Shaping a minibinder for a zinc beta-ribbon protein

The surface this binder covers is a stretch of helix and a run of loops, where lysines surround a few prolines, aromatic rings and aliphatic side chains. It belongs to a PF0610-like rubredoxin-like zinc beta-ribbon domain-containing protein from Candidatus Lokiarchaeota archaeon.

Target sequence: MNEFNKWKTRRERLLEILEIDGKIDDLKIIMREMEYPSKKSLILDIAHIAKSLVYKGKKIFVVPSSCGLCEYIFKQKGFKLKIPSKCPKCKGERILWPSIKIGE

Starting binder, 89 residues: NKKKYKKILEELVKADKEFAEDYGFDDFYEYYEYNKEKMDDESAKDIIEYADDIIEAADIGLYSEKEKKSINEIKKLREKLQKLVKENQ

Here is the predicted structure of the unmutated complex.
């Protein structure tokens, strides 16, 4: 129960940041600072936020992940986030996480 | 095993492509293009890791019946690949 309430609280704070700033440039920092327990929990919250923003006539746009070593850019369509672990081109594991923006 | 791994990767590309038409998930195609000449046990392990990343991302959010079918096929192929890797160890 308390963990469930914290989960909704984190989601509400994340939505506030996104609505105020219009974007989140570094989801890795957000995960750490807001103490998300996993990539999956962060992705789930963003999916819920994207769904609620549609009701308000707004969309989330995703700037896709890229490889920090060879600059390969991962393909991304729609609002469904992907946070890969490894680059298909160089097999490096330094992955620059996606960022998100609100738009209309 | 090189041929078996490549065939499974080609099936993953096909399954992912049908999923990706709406969501931009064609990472198996990119992996295939960069790595098709080097399909060894390490490649198979990389593909499994890649599949697991996709499955994790796809478990979140909104699913249609089309999305579930493609994800289930990716899961099946991932398991088939895992079995082959274990048989070679």
């Amino acid at each position: 129960m308390n963990e469930f309430n914290k989960w909704k609280t984190r989601r509400e704070r994340l939505l506030e940041i996104l609505e105020i700033d219009g974007k989140i440039d570094d989801l890795k920092i957000i995960m750490r600072e807001m103490e998300y327990p996993s990539k999956k929990s962060l992705i789930l919250d963003i999916a819920h936020i994207a769904k609620s923003l549609v009701y308000k006539g707004k969309k989330i746009f995703v700037v896709p992940s890229s490889c920090g070593l060879c600059e390969y850019i991962f393909k991304q369509k729609g609002f469904k986030l992907k946070i890969p672990s490894k680059c298909p081109k160089c097999k490096g594991e330094r992955i620059l996480w996606p960022s998100i923006k609100i738009g209309e | 095993n090189k041929k078996k791994y490549k065939k499974i990767l080609e099936e993953l590309v096909k399954a992912d492509k049908e999923f990706a038409e709406d969501y931009g998930f064609d990472d198996f195609y990119e992996y295939y293009e960069y790595n098709k000449e080097k399909m060894d046990d390490e490649s198979a392990k990389d593909i499994i890791e890649y599949a697991d990343d996709i499955i994790e991302a796809a478990d979140i959010g909104l699913y249609s019946e089309k999305e579930k079918k493609s994800i289930n096929e990716i899961k099946k192929l991932r398991e088939k690949l895992q079995k082959l890797v274990k048989e070679n160890q």

Every structure and outcome here is computed, and none has been tested experimentally. Each step alters the incumbent, the best design so far. At first that is the starting binder, which has no reliable placement on the target.

Step 1. How does the G24L variant stack up against the incumbent on binding?

Prediction: Ahead of it. The binder now settles on the target, with its new Leu24 just grazing target Lys82. So light a contact explains little, though replacing a flexible glycine may steady this binder loop. G24L is carried forward.

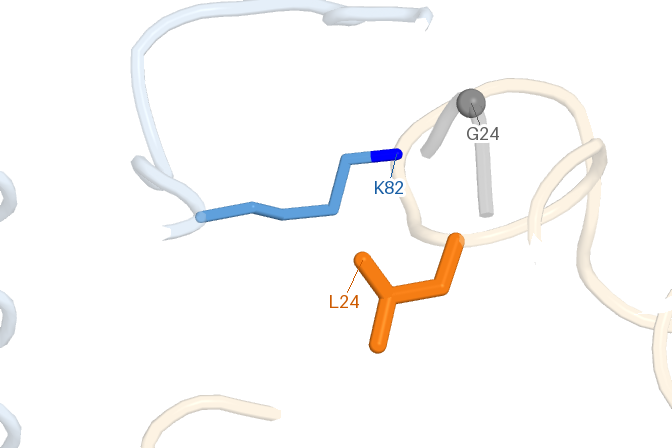
G24L beside target Lys82, with the old side chain gray, the new one orange and target residues blue. The close-ups each come from a single predicted structure, whose polar contacts are dashed; the description keeps to bonds found in a majority of the models.

Step 2. Would a variant with L24E, Y34F and E49Q be a stronger or a weaker candidate?

Prediction: Much weaker, it seems, with no dependable bound arrangement. In the incumbent, binder Leu24 brushes target Lys82, binder Tyr34 rests against target Tyr72, Pro88 and Lys89, and binder Glu49 hydrogen-bonds to target Ser85. No single substitution can be blamed, and none is kept.

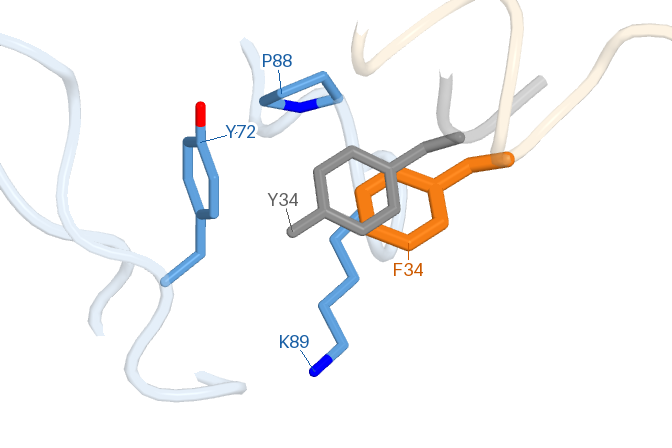
Y34F with target Tyr72, Pro88 and Lys89.

Step 3. Does Y31V confer improved recognition of the target?

Prediction: No, recognition worsens sharply. Tyr31, in the binder's second helix, lies against target Pro88, and with valine the placement becomes uncertain. Aromatic rings stack well on proline, and a short, branched side chain probably cannot supply that surface.

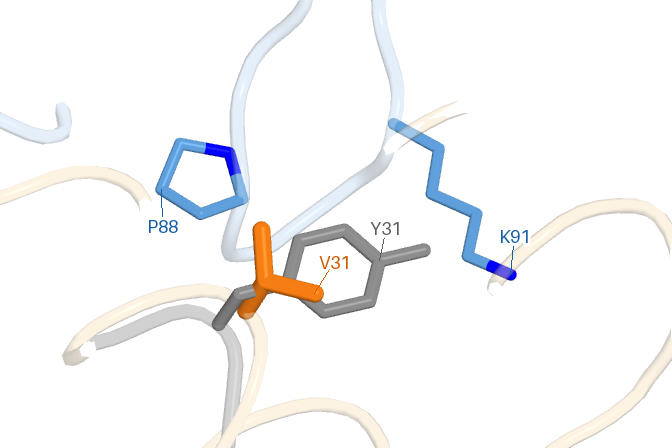
Y31V near target Pro88 and Lys91.

Step 4. Is binding impaired by F25A, D27Y and Y34F together?

Prediction: Not at all; it is enhanced. All three lie in the binder's second helix. Position 25 has no consistent target contact before or after, position 27 trades a salt bridge to target Lys82 for packing against target Pro84, and Phe34 keeps the tyrosine's partners. Nearby, binder Glu30 gains a hydrogen bond to target Tyr72 and loses its salt bridge to target Lys75. Another ring on proline is a plausible benefit, but the credit belongs to the trio, which joins the incumbent.

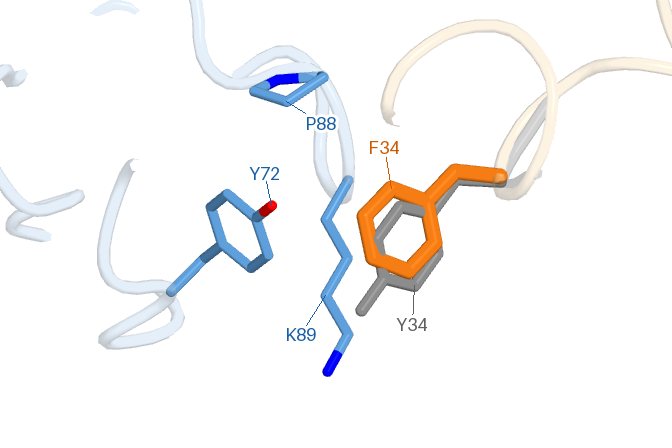
Y34F among target Tyr72, Pro88 and Lys89.

Step 5. Would D53E be expected to raise or lower binding?

Prediction: Lower it, most likely. Asp53, in the binder's third helix, nestles against target Lys40 and forms a salt bridge with it. Glutamate only skims target Lys40, Pro84 and Ser85. The charge is unchanged, so the extra methylene probably puts the carboxylate out of position.

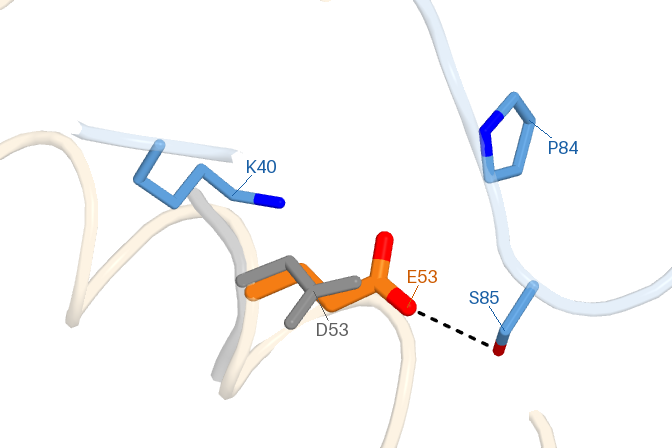
D53E with target Lys40, Pro84 and Ser85.

Step 6. How does a binder with Y23L, E30R and F34V compare with the incumbent?

Prediction: It probably underperforms by a wide margin, and no convincing complex emerges. Binder Tyr23 had leaned on target Lys80, binder Glu30 on target Tyr72 and Lys75, and binder Phe34 on target Tyr72, Pro88 and Lys89. Losing two rings and adding positive charge among lysines could each hurt, but their effects cannot be separated.

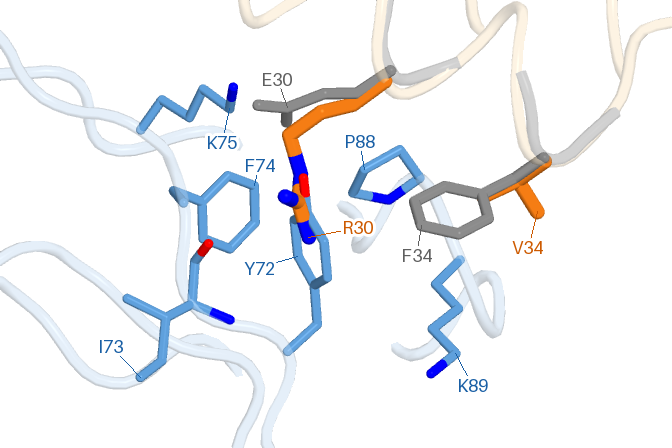
E30R and F34V near target Tyr72, Lys75, Pro88 and Lys89.

Step 7. Where does E49H stand against the incumbent on binding?

Prediction: Far behind it. Histidine preserves the hydrogen bond from the binder's third helix to target Ser85. Elsewhere, binder Glu30 regains its salt bridge to target Lys75, while binder Tyr63 leaves target Lys80. These shifts hardly explain so large a drop; losing negative charge near a lysine-rich surface may matter.

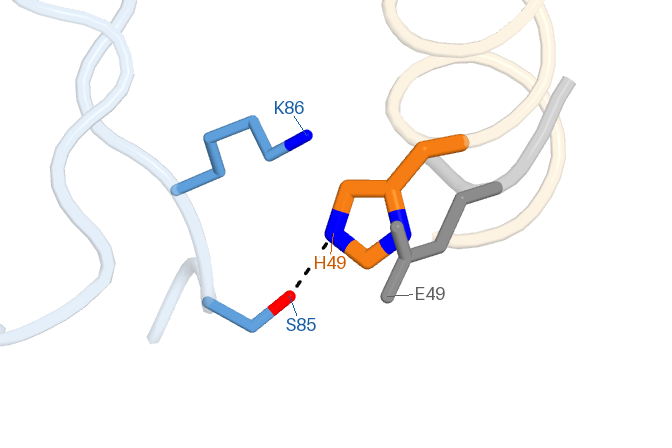
E49H beside target Ser85 and Lys86.

Step 8. Would E30A make a stronger or a weaker candidate?

Prediction: Far weaker, it seems. Binder Glu30 hydrogen-bonds to target Tyr72 and packs against both that ring and target Lys75. Alanine has neither the reach nor the carboxylate, which may be why the variant finds no clear position.

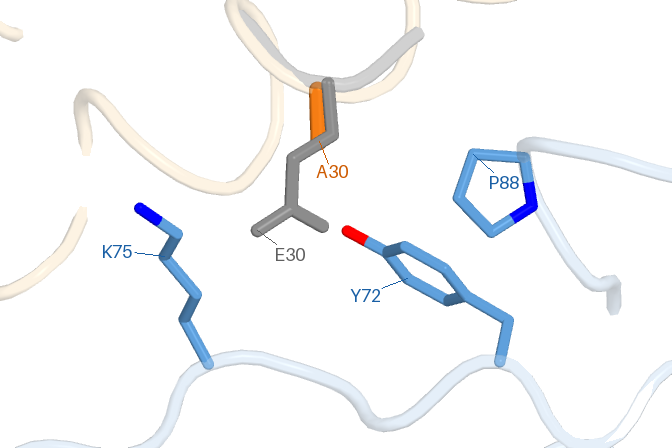
E30A near target Tyr72, Lys75 and Pro88.

Step 9. Do Y27D, D46E and E56N improve recognition of the target?

Prediction: No, recognition worsens greatly, leaving the docking in doubt. Three contacts change at once: binder Tyr27 on target Pro84, binder Asp46 in a salt bridge with target Lys86, and binder Glu56 against target Lys40. Any of them could be responsible.

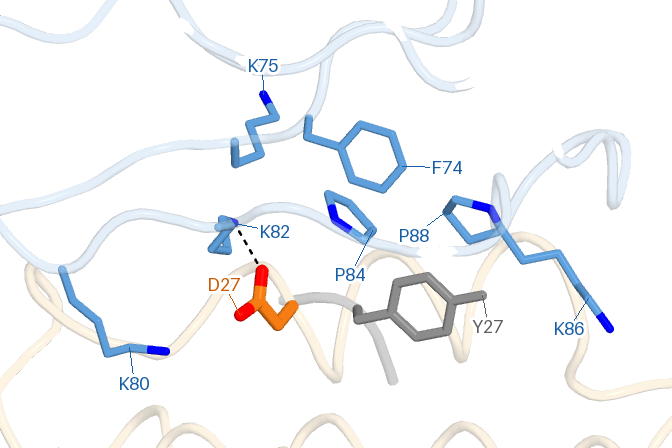
Y27D among target Phe74, Lys82, Pro84 and Pro88.

Step 10. Does N1M impair binding?

Prediction: No, it enhances it. The binder's first residue makes no lasting target contact as either asparagine or methionine. Elsewhere, binder Asp22 comes to rest on target Lys80, and binder Glu30 adds a salt bridge to target Lys75 and packing against target Pro88. The effect appears indirect, and the contacts do not reveal its cause. N1M is carried forward.

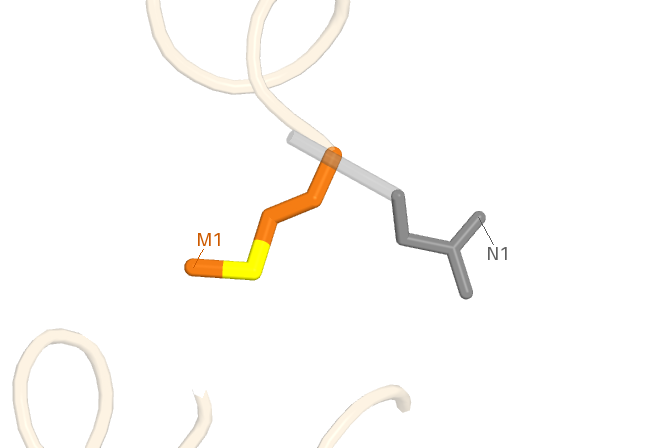
N1M, with no target residue close enough to be drawn.

Step 11. Should A57S raise or lower binding?

Prediction: Lower it considerably, most likely. Alanine and serine at this spot in the binder's third helix both just reach target Lys40. Binder Glu30 gains packing on target Lys75, but binder Asp22 leaves target Lys80 and binder Leu62 leaves target Ile43. Serine favors helices less than alanine does, so it may unsettle the neighboring structure.

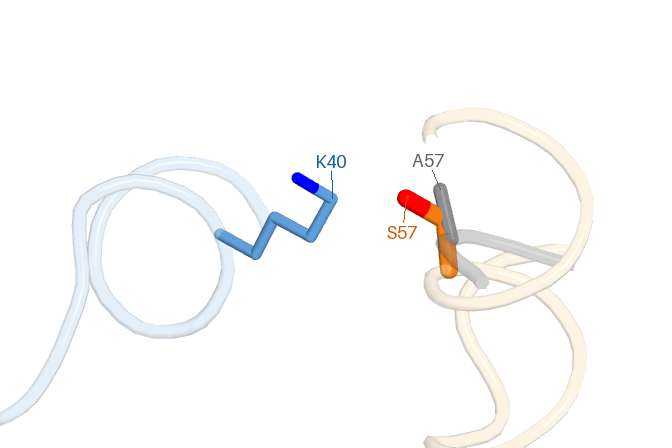
A57S beside target Lys40.

Step 12. How does Y50E perform relative to the incumbent?

Prediction: It probably underperforms. Position 50, in the binder's third helix, gives up packing on target Pro84 for a salt bridge to target Lys82, and binder Asp46 gains another to target Lys91. However, binder Asp22 parts from target Lys80, and binder Tyr23 loses its contact with target Lys77 and its backbone hydrogen bond to target Lys82. Two new salt bridges apparently cannot repay these losses.

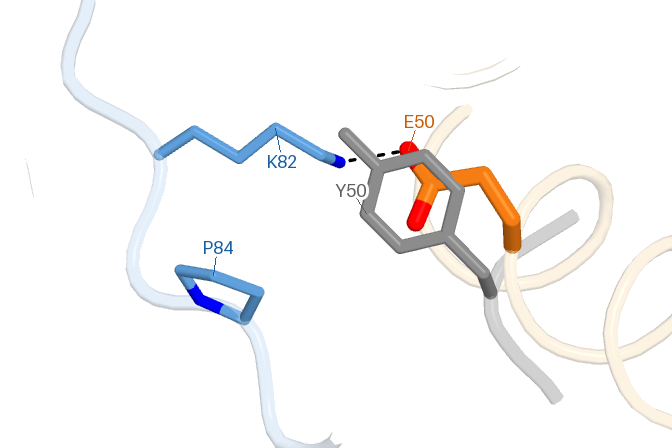
Y50E with target Lys82 and Pro84.

Step 13. How does the L62K variant stack up on binding?

Prediction: Far behind the incumbent, without a trustworthy placement. Leu62, in a binder loop, fits against target Ile43, Leu44 and Lys80 and makes a backbone hydrogen bond with that lysine. A positive charge probably suits neither the greasy patch nor the lysine beside it.

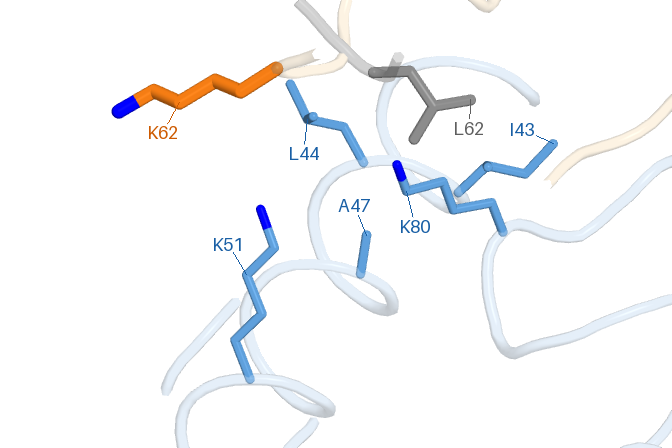
L62K near target Ile43, Leu44, Ala47 and Lys80.

Step 14. Is the E30K variant a stronger or a weaker candidate?

Prediction: Much weaker, it seems, and its position on the target is unresolved. Binder Glu30 accepts a hydrogen bond from target Tyr72 and pairs with target Lys75. Lysine offers no acceptor and would be expected to repel that positive partner.

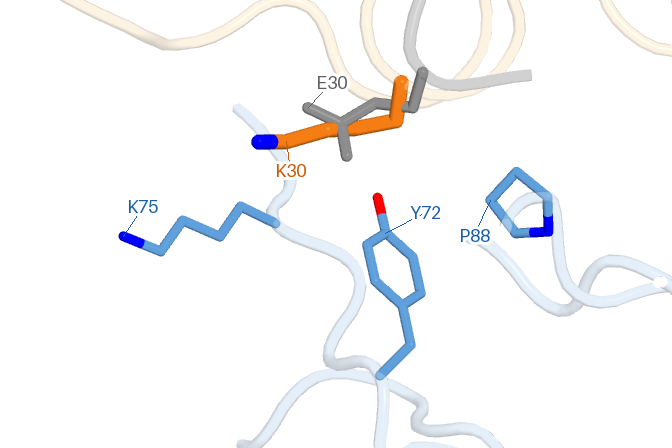
E30K with target Tyr72, Lys75 and Pro88.

Step 15. Do E56V, L62E and E67K confer better recognition?

Prediction: No, recognition is far worse, and no firm docking remains. The substitutions remove binder Glu56's salt bridge to target Lys40, put charge where binder Leu62 meets target Ile43 and Leu44, and reverse the charge of binder Glu67, which brushes target Lys80. The result echoes L62K but does not isolate a cause.

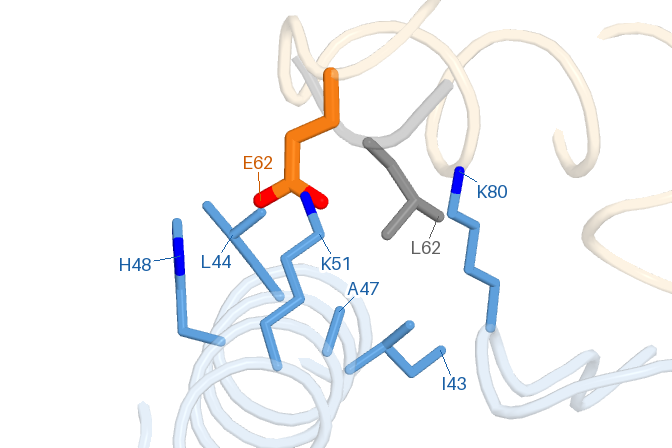
L62E near target Ile43, Leu44 and Lys80.

Step 16. Is binding impaired by E42F?

Prediction: Yes, severely. Glu42, in the binder's third helix, has no regular target contact, yet the phenylalanine variant cannot be placed reliably. The contacts give no explanation, though long-range attraction to the target's lysines may be lost.

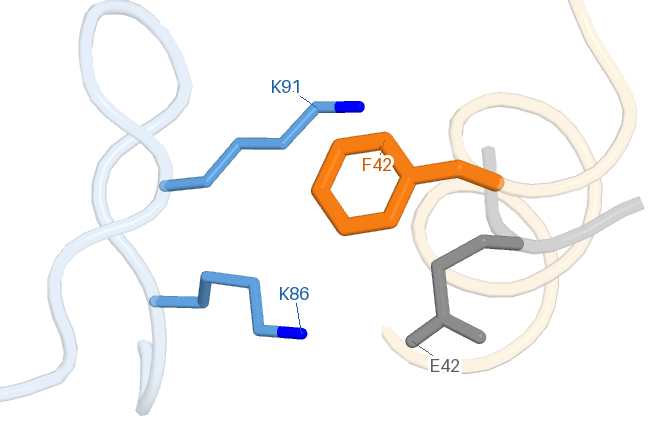
E42F near target Lys86 and Lys91.

Step 17. Would Y50Q be expected to raise or lower binding?

Prediction: Lower it steeply, most likely. Glutamine scarcely reaches target Pro84, which binder Tyr50 covers, although binder Asp26 picks up a salt bridge to target Lys82. Together with Y50E, this suggests that a flexible polar side chain is a poor stand-in for the ring.

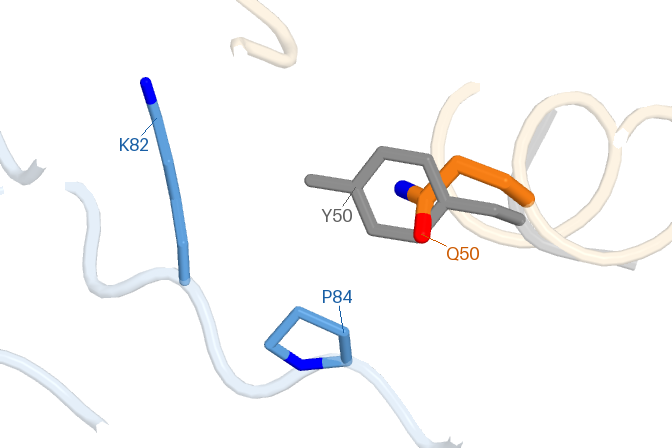
Y50Q with target Lys82 and Pro84.

Step 18. How does E30Q compare with the incumbent?

Prediction: It probably underperforms badly, with no settled binding arrangement. Glutamine matches binder Glu30 in size and could still hydrogen-bond to target Tyr72, but it cannot form the salt bridge to target Lys75. Since alanine and lysine also fare poorly, the carboxylate itself seems important.

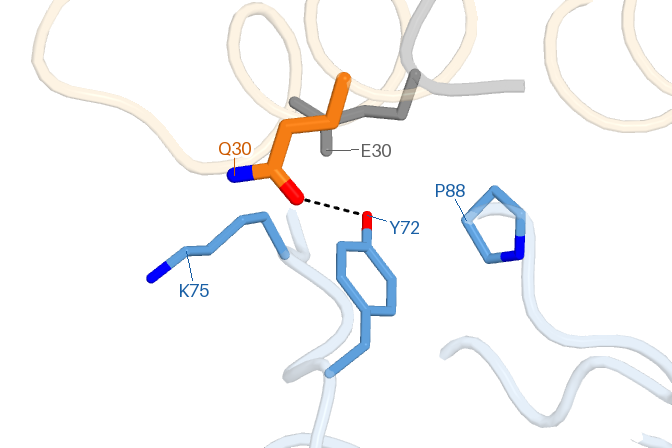
E30Q with target Tyr72, Lys75 and Pro88.

The best design overall comes from step 10 and carries N1M, G24L, F25A, D27Y and Y34F. It is predicted to bind far better than the starting design, through a confidently modelled interface.

Final sequence: MKKKYKKILEELVKADKEFAEDYLADYFYEYYEFNKEKMDDESAKDIIEYADDIIEAADIGLYSEKEKKSINEIKKLREKLQKLVKENQ

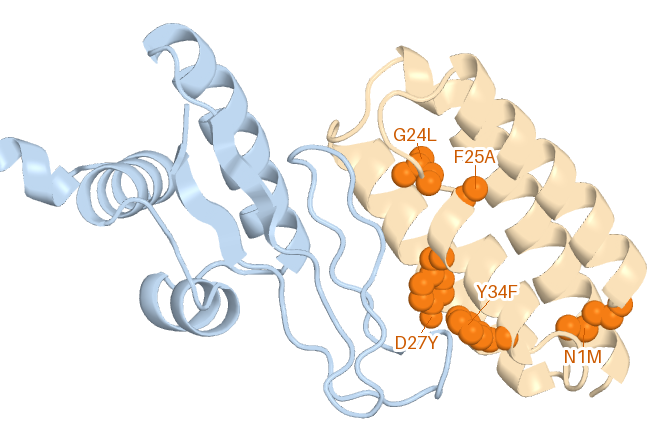
The final complex, with the target pale blue, the binder pale orange and side chains that differ from the start as orange spheres.

The predictions favor aromatic rings over the target's prolines: binder Tyr31 and Phe34 at target Pro88, binder Tyr50 at target Pro84, and binder Tyr27 spanning both prolines and target Phe74. Single substitutions support positions 31 and 50, whereas 27 and 34 change only in combination. The target's Ile43 and Leu44 call for a nonpolar partner such as binder Leu62.

Around these contacts, the models favor well-placed acids. Binder Glu30 serves target Tyr72 and Lys75, and the short binder Asp53 pairs with target Lys40. Binder Asp22, Asp46 and Glu56 add salt bridges to target Lys80, Lys86 and Lys40, respectively, while binder Glu49 meets target Ser85. On the binder's periphery, the favored design keeps Leu24, Glu42 and Ala57, although they make little or no target contact. The changes to avoid, according to these predictions, are neutralizing or reversing the acids, lengthening Asp53, charging position 62, and trading a ring on proline for a small or polar side chain, even one that brings a new salt bridge.